Engineer: The target is the DNA-binding transcriptional regulator ModE from Euryarchaeota: MEHLPNFKMWLEDKEKRYILGKGTADLLLKIKELRSISEAANYYSISYAHAWRKIRAIEKSSGQEIISRTRGGKGGGHSELTPFGEKILSEYLRTKEALEKCIKNL

The starting antibody Fv, numbered sequentially along each chain, is: VH: QVQLQESGPGLVKPSQTLSLTCSFSGFSLSTPDNGVGWIRQPSGKGLEWLAHIIYNDFDFYNPSLKSRLTISKDTSKNQVSLKITSVTAADTAVYFCARMDLELFAFDSWGQGTLVTVSS VL: DIQMTQSTSSLSASVGDRVTITCRASQSISNELNWYQQKPGKAVKLLIYWGSSLQSGVPSRFSGSGSGTDYTLTISSLQQEDFATYFCQQTYSLPFTFGQGTKLEIK

A model of the two together, with the target as the first chain:
């Protein structure tokens, strides 16, 4: 049986504080798609509380919001990524793509 | 010393808008650990979550009532308001406000409740 | 929506008894479950969060257990002040939902 390599990755800041890993990057992509934290949590079969804790951990370590609310009228609005949220997600995805390319060429 | 107190009209006629205010002390909605929710209880029945609002202005509504509910906050006054439009007898209940701790996701301090009766 | 079922609506017991109150979720909720106590004329009180964690100021005779869909609240030695209605609540997903309540009465 042939074995295939894989990897784990995450983003840190200059002070080695954890910023973004696979689980939260996947969650952010789904929030962007569904425009709802609750629906994204349901998609990955994690609790609403767990999803919110992942988001707050990044906001606490970075000092910046990564999700914002757009009021959609009575009965609710939509969740969107902030410019900072988009930036860190984009950095994660570009790095992941580069590593996948590297593994493919082994 | 977290304390919350509901205030409301007591009696509301059908089709009118029910307005409730939660006044609280011992915490602030400007800090990221806090939310305030509204829960109601019809006489002899269970508890029903209606809505909550948190520190960064995210508001959440029970879908069964969402078209009739509006929750808002005034952080400087330590107040949260709930409005329910087009009330019927089914909206007769005791209405509670409660602090939601966003680390626990639990309503860890409740007001005493205020009875609202919808009657012609 | 996640339905929370407390199959027993009323339970009779005596002071000193060990009492268990059960709660079942319509799907797994990963211990995102709270227990509350309600007495007439008093504010509702949080007892247990995360399925088994005791809220500050709650007597140690209260405990929570369970996993997946099945959760219990236990009072190890019932006191006079424990006669009340007990509600479970899930916070796994919105809308937050409560069980219908279990009223604990004097035998």
């Amino acid at each position: 049986m042939e074995h295939l390599p894989n990897f784990k990755m995450w983003l840190e800041d200059k002070e080695k504080r954890y910023i973004l890993g696979k689980g939260t990057a996947d969650l952010l992509l789904k929030i962007k798609e569904l425009r709802s934290i609750s629906e994204a949590a349901n998609y990955y079969s994690i609790s609403y509380a767990h999803a919110w804790r992942k988001i707050r951990a990044i906001e606490k370590s970075s000092g910046q919001e990564i999700i914002s609310r757009t009021r959609g009228g009575k009965g609710g609005g939509h969740s969107e990524l902030t410019p900072f949220g988009e930036k860190i997600l984009s950095e994660y995805l570009r790095t992941k793509e580069a590593l996948e390319k590297c593994i493919k060429n082994l | 010393q977290v304390q919350l107190q509901e205030s409301g009209p007591g009696l509301v006629k059908p089709s009118q808008t029910l307005s409730l205010t939660c006044s609280f002390s011992g915490f602030s909605l400007s800090t990221p650990d806090n939310g305030v929710g509204w829960i109601r209880q019809p006489s002899g029945k269970g508890l029903e979550w209606l809505a909550h609002i948190i520190y960064n202005d995210f508001d959440f509504y029970n879908p069964s009532l969402k078209s009739r509910l509006t929750i808002s906050k005034d952080t400087s006054k330590n107040q949260v308001s709930l409005k329910i439009t087009s009330v019927t007898a089914a909206d007769t209940a005791v209405y509670f406000c409660a602090r939601m701790d966003l680390e626990l996701f639990a309503f860890d301090s409740w007001g005493q409740g205020t009875l609202v009766t919808v009657s012609s | 929506d996640i339905q929370m079922t407390q199959s027993t609506s009323s339970l009779s017991a005596s002071v000193g008894d060990r009492v268990t109150i059960t709660c079942r979720a319509s799907q797994s909720i990963s211990n995102e479950l709270n227990w509350y106590q309600q007495k007439p004329g008093k504010a509702v009180k949080l007892l247990i969060y995360w399925g088994s964690s005791l809220q500050s100021g709650v007597p140690s005779r209260f405990s929570g257990s369970g996993s997946g869909t099945d959760y219990t609240l236990t009072i190890s030695s019932l006191q006079q002040e424990d006669f009340a209605t007990y509600f479970c609540q899930q916070t796994y997903s919105l809308p937050f939902t409560f069980g219908q309540g279990t009223k604990l009465e004097i035998k």

Analyst: None of these binders has been made or assayed, so every structure and outcome is a prediction.

Engineer: What does VH F105L do?

Analyst: Predicted affinity falls. The phenylalanine in CDR-H3 rests against target Y48, A49 and W52, and with leucine the complex cannot be placed reliably. The broad ring probably suits that helical patch better.

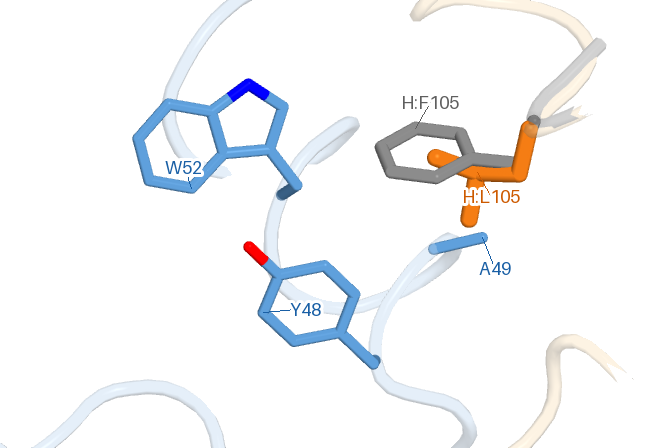
VH F105L is overlaid on the earlier pose, with the old side chain gray, the new one orange and target Y48, A49 and W52 blue. Each close-up shows one of several predicted models, with close polar atoms joined by dashes; some don't hold up in repeat predictions, and the text doesn't count them.

Engineer: And VH Y55L, in CDR-H2?

Analyst: It scores below the start. The tyrosine only grazes target R56 and E59, and the variant's binding mode is uncertain, so the contacts don't explain the loss.

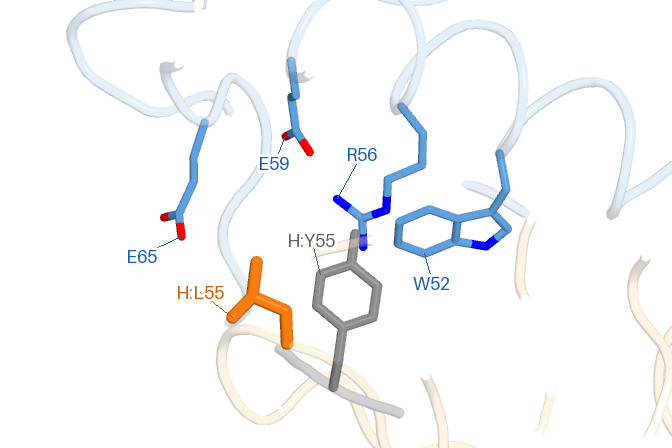
VH Y55L is shown with target W52, R56, E59 and E65.

Engineer: What about VH E103L?

Analyst: Predicted affinity holds about level. A salt bridge from CDR-H3 to target K60 gives way to light contact with R53 and K60, suggesting the bridge adds little net stability. The start remains the working design.

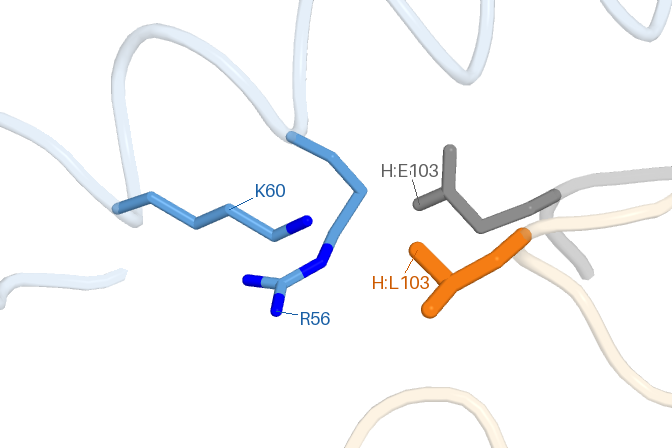
VH E103L is shown with target R56 and K60.

Engineer: How does VH D59Y fare?

Analyst: It scores about the same and isn't kept. This CDR-H2 aspartate forms a salt bridge with target R69. Tyrosine hydrogen-bonds to R69 and lies against it and G76, which may offset the lost charge.

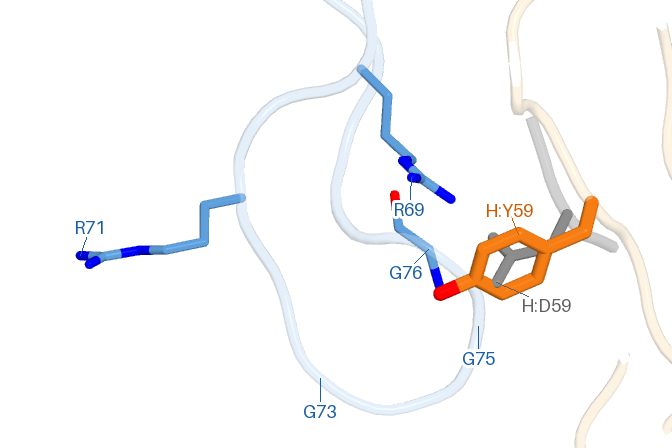
VH D59Y appears beside target R69, R71 and G76.

Engineer: What happens with VH F105I?

Analyst: It is predicted to destabilize the complex, and no dependable pose emerges. Isoleucine is hydrophobic too, but like leucine it lacks the flat face that meets target Y48, A49 and W52.

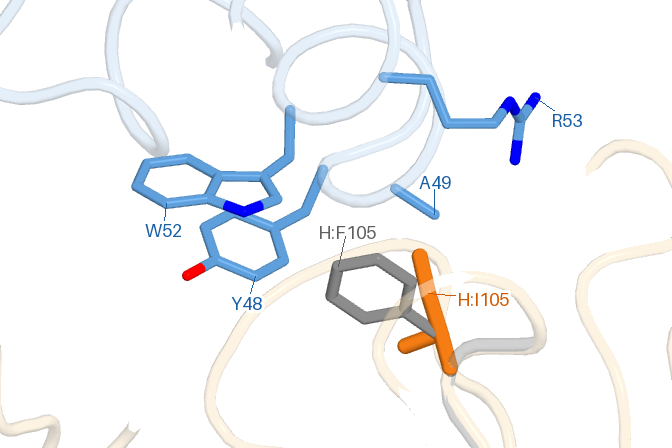
VH F105I is overlaid on the earlier pose near target Y48, A49 and W52.

Engineer: And VH D33W + VH F105M + VL E32L?

Analyst: Predicted affinity falls sharply. The mutations remove, respectively, a salt bridge to target R56, the ring against Y48, A49 and W52, and a hydrogen bond to S47. The new arrangement is unresolved, and the blame can't be divided.

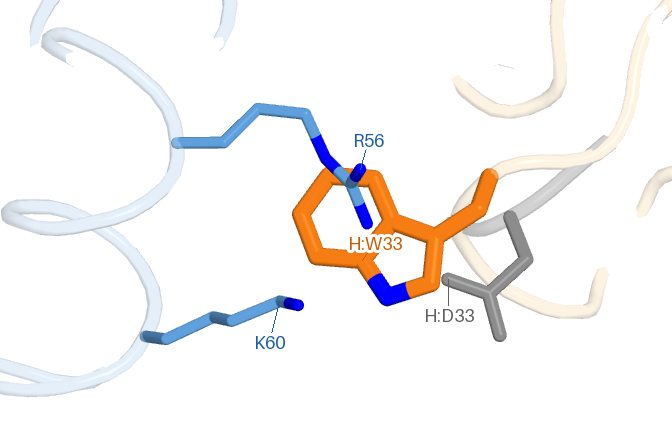
VH D33W is overlaid on the earlier pose near target R56 and K60.

Engineer: What about VH F58W+D59E+L102E?

Analyst: That design scores below the start. Originally VH F58 contacts target W52, I67, S68 and R69, VH D59 pairs with R69, and VH L102 brushes R56. Without a trustworthy structure, I can't say which change hurts.

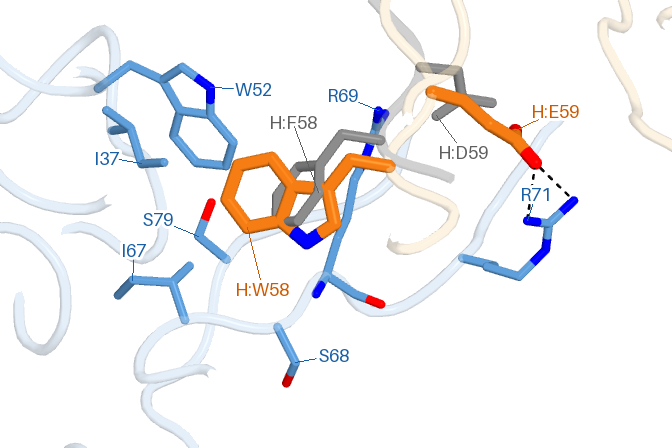
VH F58W+D59E is shown with target W52, I67, S68 and R69.

Engineer: And VL E32F, in CDR-L1?

Analyst: Predicted affinity falls. The glutamate sits against target S47 and hydrogen-bonds to it. Phenylalanine's placement is unclear, but its ring cannot make that bond, a plausible reason for the loss.

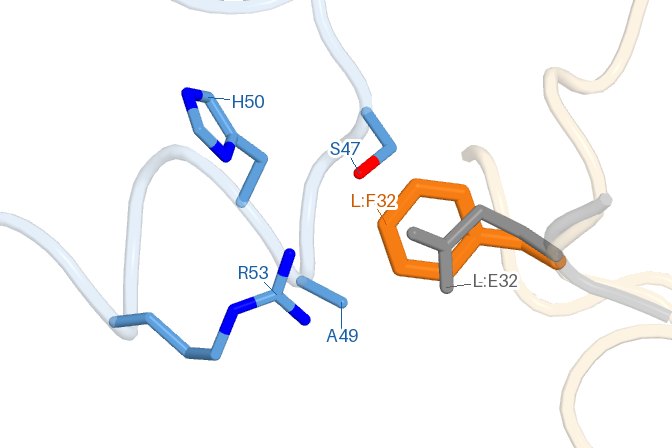
VL E32F is overlaid on the earlier pose near target S47, A49 and H50.

Engineer: What does VH F60L do?

Analyst: Predicted affinity rises, and this becomes the working design. The CDR-H2 phenylalanine leans on target Y48, whereas leucine hardly reaches it. VH P32 and VH D59 gain packing against target R56 and R69 respectively, while VH D33 loses its salt bridge to R56. Perhaps removing the ring lets the loops settle better, though the contacts don't establish that.

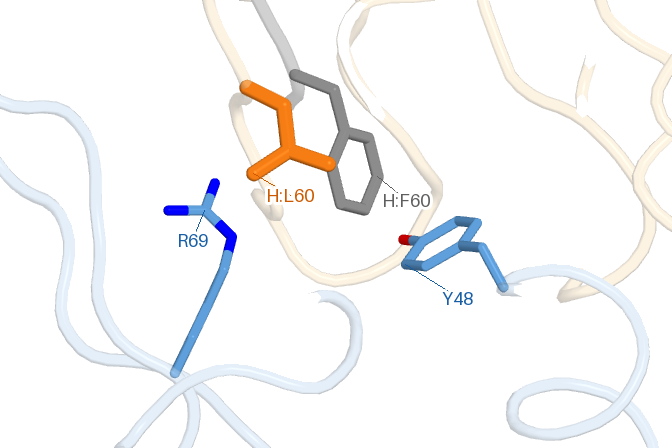
VH F60L appears beside target Y48 and R69.

Engineer: From there, what about VH I54G + VH D59E + VL S93G?

Analyst: It scores far below the working design, with no reliable pose. Beforehand, VH I54 contacts target W52, VH D59 pairs with R69, and VL S93 skims N42. Glycines remove side chains and may loosen the loops, but no mutation is isolated.

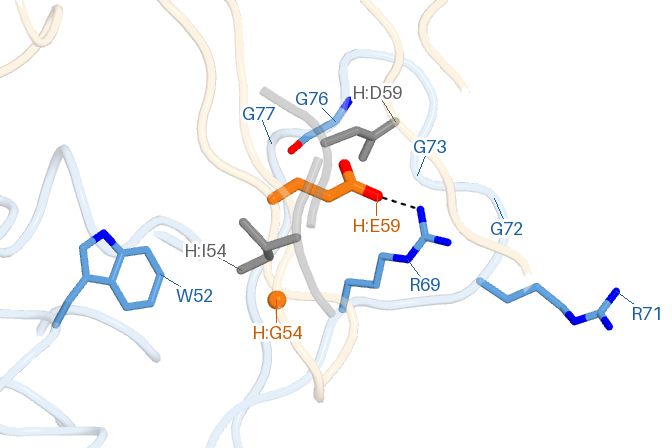
VH I54G+D59E is shown with target W52, R69 and R71.

Engineer: And VH F105I on this background?

Analyst: Predicted affinity falls steeply. The ring's contacts with target Y48, A49 and W52 again give way to an uncertain complex, so the preference for phenylalanine holds on both backgrounds.

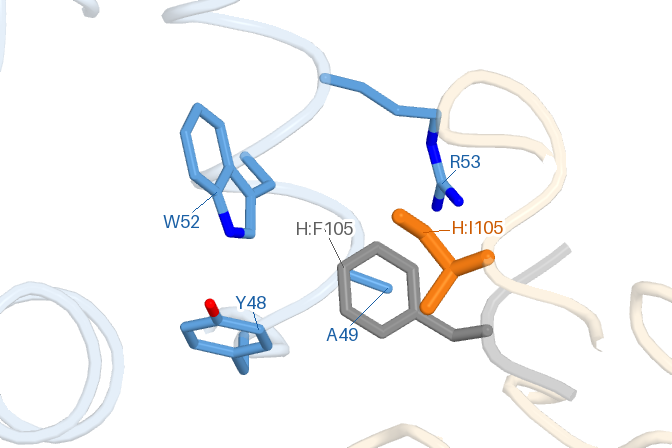
VH F105I is shown with target Y48, A49, W52 and R53.

Engineer: How about VH I54L + VH N56D + VL E32Y?

Analyst: It is predicted to destabilize the complex severely. It reshapes a side chain against target W52, adds charge near I67 and replaces the hydrogen-bond partner of S47. The new contacts can't be assigned, leaving the cause open.

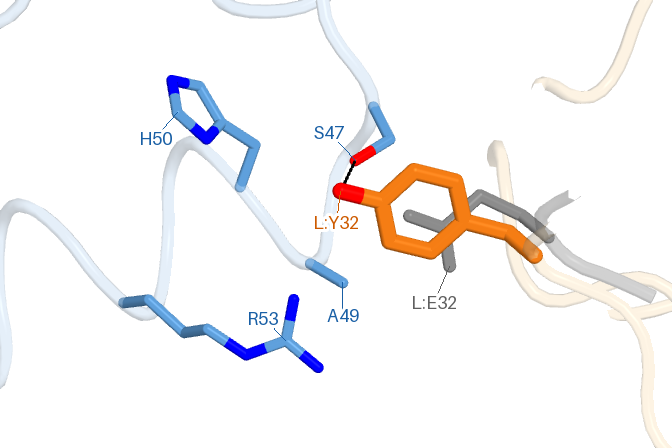
VL E32Y appears beside target S47, A49, H50 and R53.

Engineer: And VH F58W+D59E+E103D?

Analyst: This scores far below the working design and has no settled geometry. Here VH F58 lies against target I37 and R69, while the two acids pair with R69 and K60. Both keep their charge but change their reach, which might matter, although the larger ring confounds that reading.

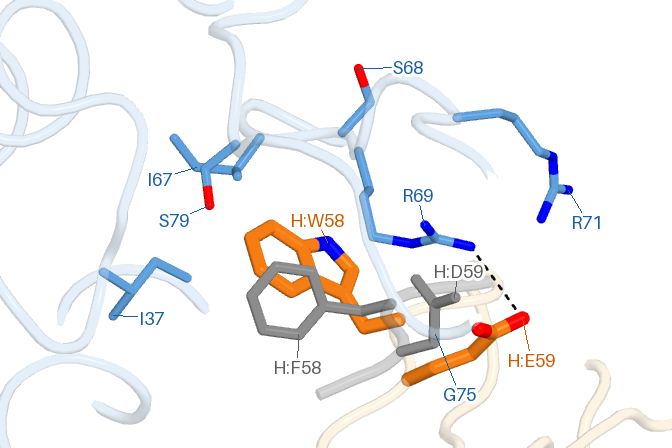
VH F58W+D59E is shown with target I37, I67, R69 and R71.

Engineer: What of VH D59S + VH L104Y + VL W50T?

Analyst: Predicted affinity falls. Serine keeps only faint contact with target R69, losing the salt bridge. VH Y104 grazes target R53 as leucine does, and VL T50 loses the tryptophan's slight contact there. VH E103 also loses its bridge to target K60. VH P32 gains a backbone hydrogen bond to target R56 and VH Y61 meets G75, apparently without compensating.

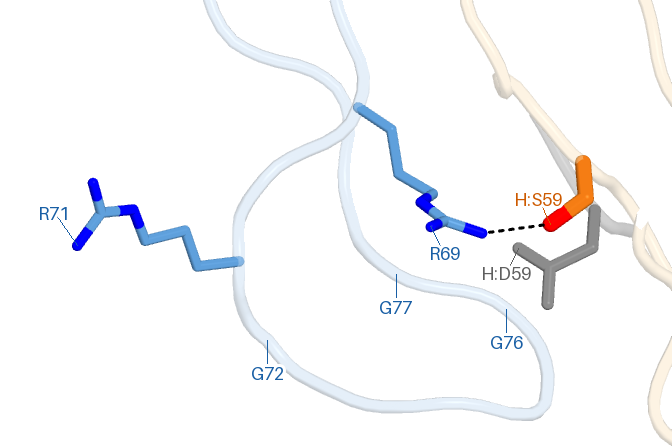
VH D59S appears beside target R69, R71 and G76.

Engineer: What about VH D33G+F58W+L60D?

Analyst: Predicted affinity rises sharply, making this the working design. VH W58 keeps the contacts with target I37 and R69 and adds S36, W52, I67, S68 and E80. VH D60 sits against target Y48 and hydrogen-bonds to it, as VH H52 now does too. VH G33 brushes target R56, where the aspartate has no stable contact, and VH Y55 gains packing against E59. Some packing at target R56, R69 and G75 is lost. The wider ring and polar partners for the tyrosine could both help, but this design can't separate them.

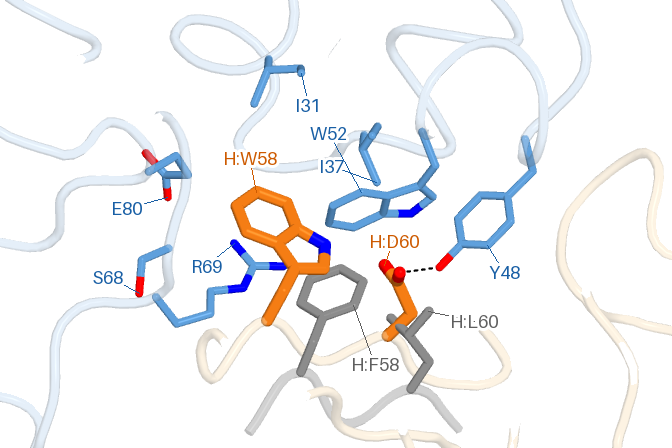
VH F58W+L60D is shown with target I37, Y48, W52, R69 and E80.

Engineer: What does the reversal VH W58F do alone?

Analyst: It scores below the working design, so tryptophan stays. Phenylalanine retains the central contacts and adds target S79, but misses S36 and E80. VH H52 also lets go of target Y48, and VH N56 loses its hydrogen bond to the I67 backbone. Tryptophan thus contributes on this background, probably by filling the site more fully.

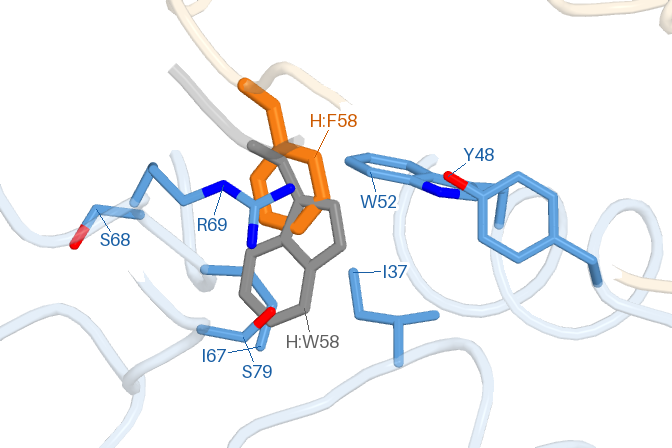
VH W58F appears with target I37, W52, I67, R69 and S79.

Engineer: And VH Y55Q + VH W58K + VL Y92R?

Analyst: Predicted affinity falls a long way, leaving no credible pose. Three aromatics go at once: VH Y55 against target R56 and E59, VH W58 in its broad site, and VL Y92 beside target S47 and Y48. Lost packing and added positive charge near target arginines are both possible causes.

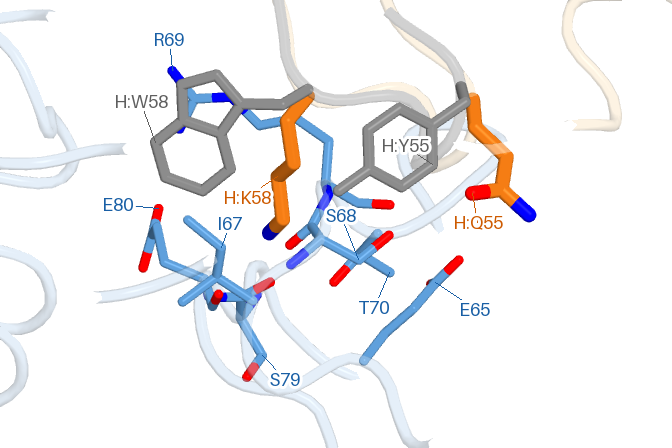
VH Y55Q+W58K is overlaid on the earlier pose near target E65, I67, R69 and E80.

Engineer: How does VH I54M fare?

Analyst: It is predicted to stabilize the complex and is kept. Both side chains contact target W52, but with methionine VH Y55 and VH L102 also close against that ring, while VH N56 loses a backbone hydrogen bond to target S68. The flexible, unbranched side chain may let its neighbors fit more snugly.

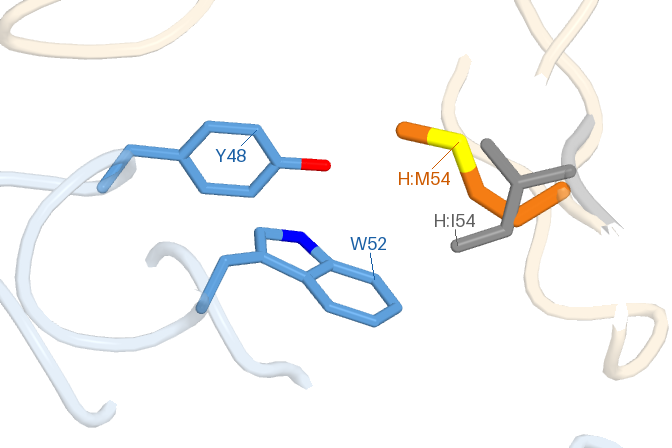
VH I54M is shown with target Y48 and W52.

Engineer: Which design is best overall?

Analyst: The one carrying VH D33G+I54M+F58W+F60D, with VL unchanged, which scores far above the start: VH: QVQLQESGPGLVKPSQTLSLTCSFSGFSLSTPGNGVGWIRQPSGKGLEWLAHIMYNDWDDYNPSLKSRLTISKDTSKNQVSLKITSVTAADTAVYFCARMDLELFAFDSWGQGTLVTVSS VL: DIQMTQSTSSLSASVGDRVTITCRASQSISNELNWYQQKPGKAVKLLIYWGSSLQSGVPSRFSGSGSGTDYTLTISSLQQEDFATYFCQQTYSLPFTFGQGTKLEIK

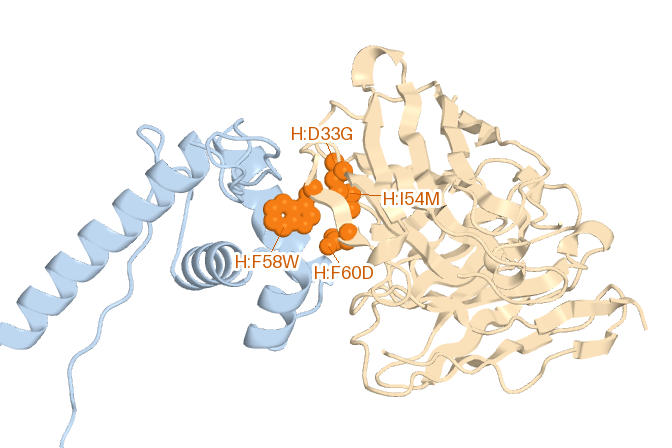
The final complex has the target pale blue and the binder pale orange, with side chains that differ from the start as orange spheres.

Engineer: What does this target want from a binder?

Analyst: The predictions favor enclosing target Y48 and W52. That means phenylalanine at VH 105 across both, methionine at VH 54 against W52, and tryptophan at VH 58 reaching from W52 to the target's I67–R69 loop. Target Y48 takes hydrogen bonds from VH H52 and VH D60, though their separate worth is unknown, with VL Y92, L94 and F96 around it.

At the edges, they favor tyrosine at VH 55, glutamate at VL 32 for target S47, and aspartate or tyrosine at VH 59 for target R69, while VH 103 tolerates leucine in the starting design. They argue against aliphatic replacements at VH 105, leucine at VH 55, and phenylalanine at VH 60 or VL 32. VH D59E also warrants caution: every design containing it scores lower, although it never appears alone.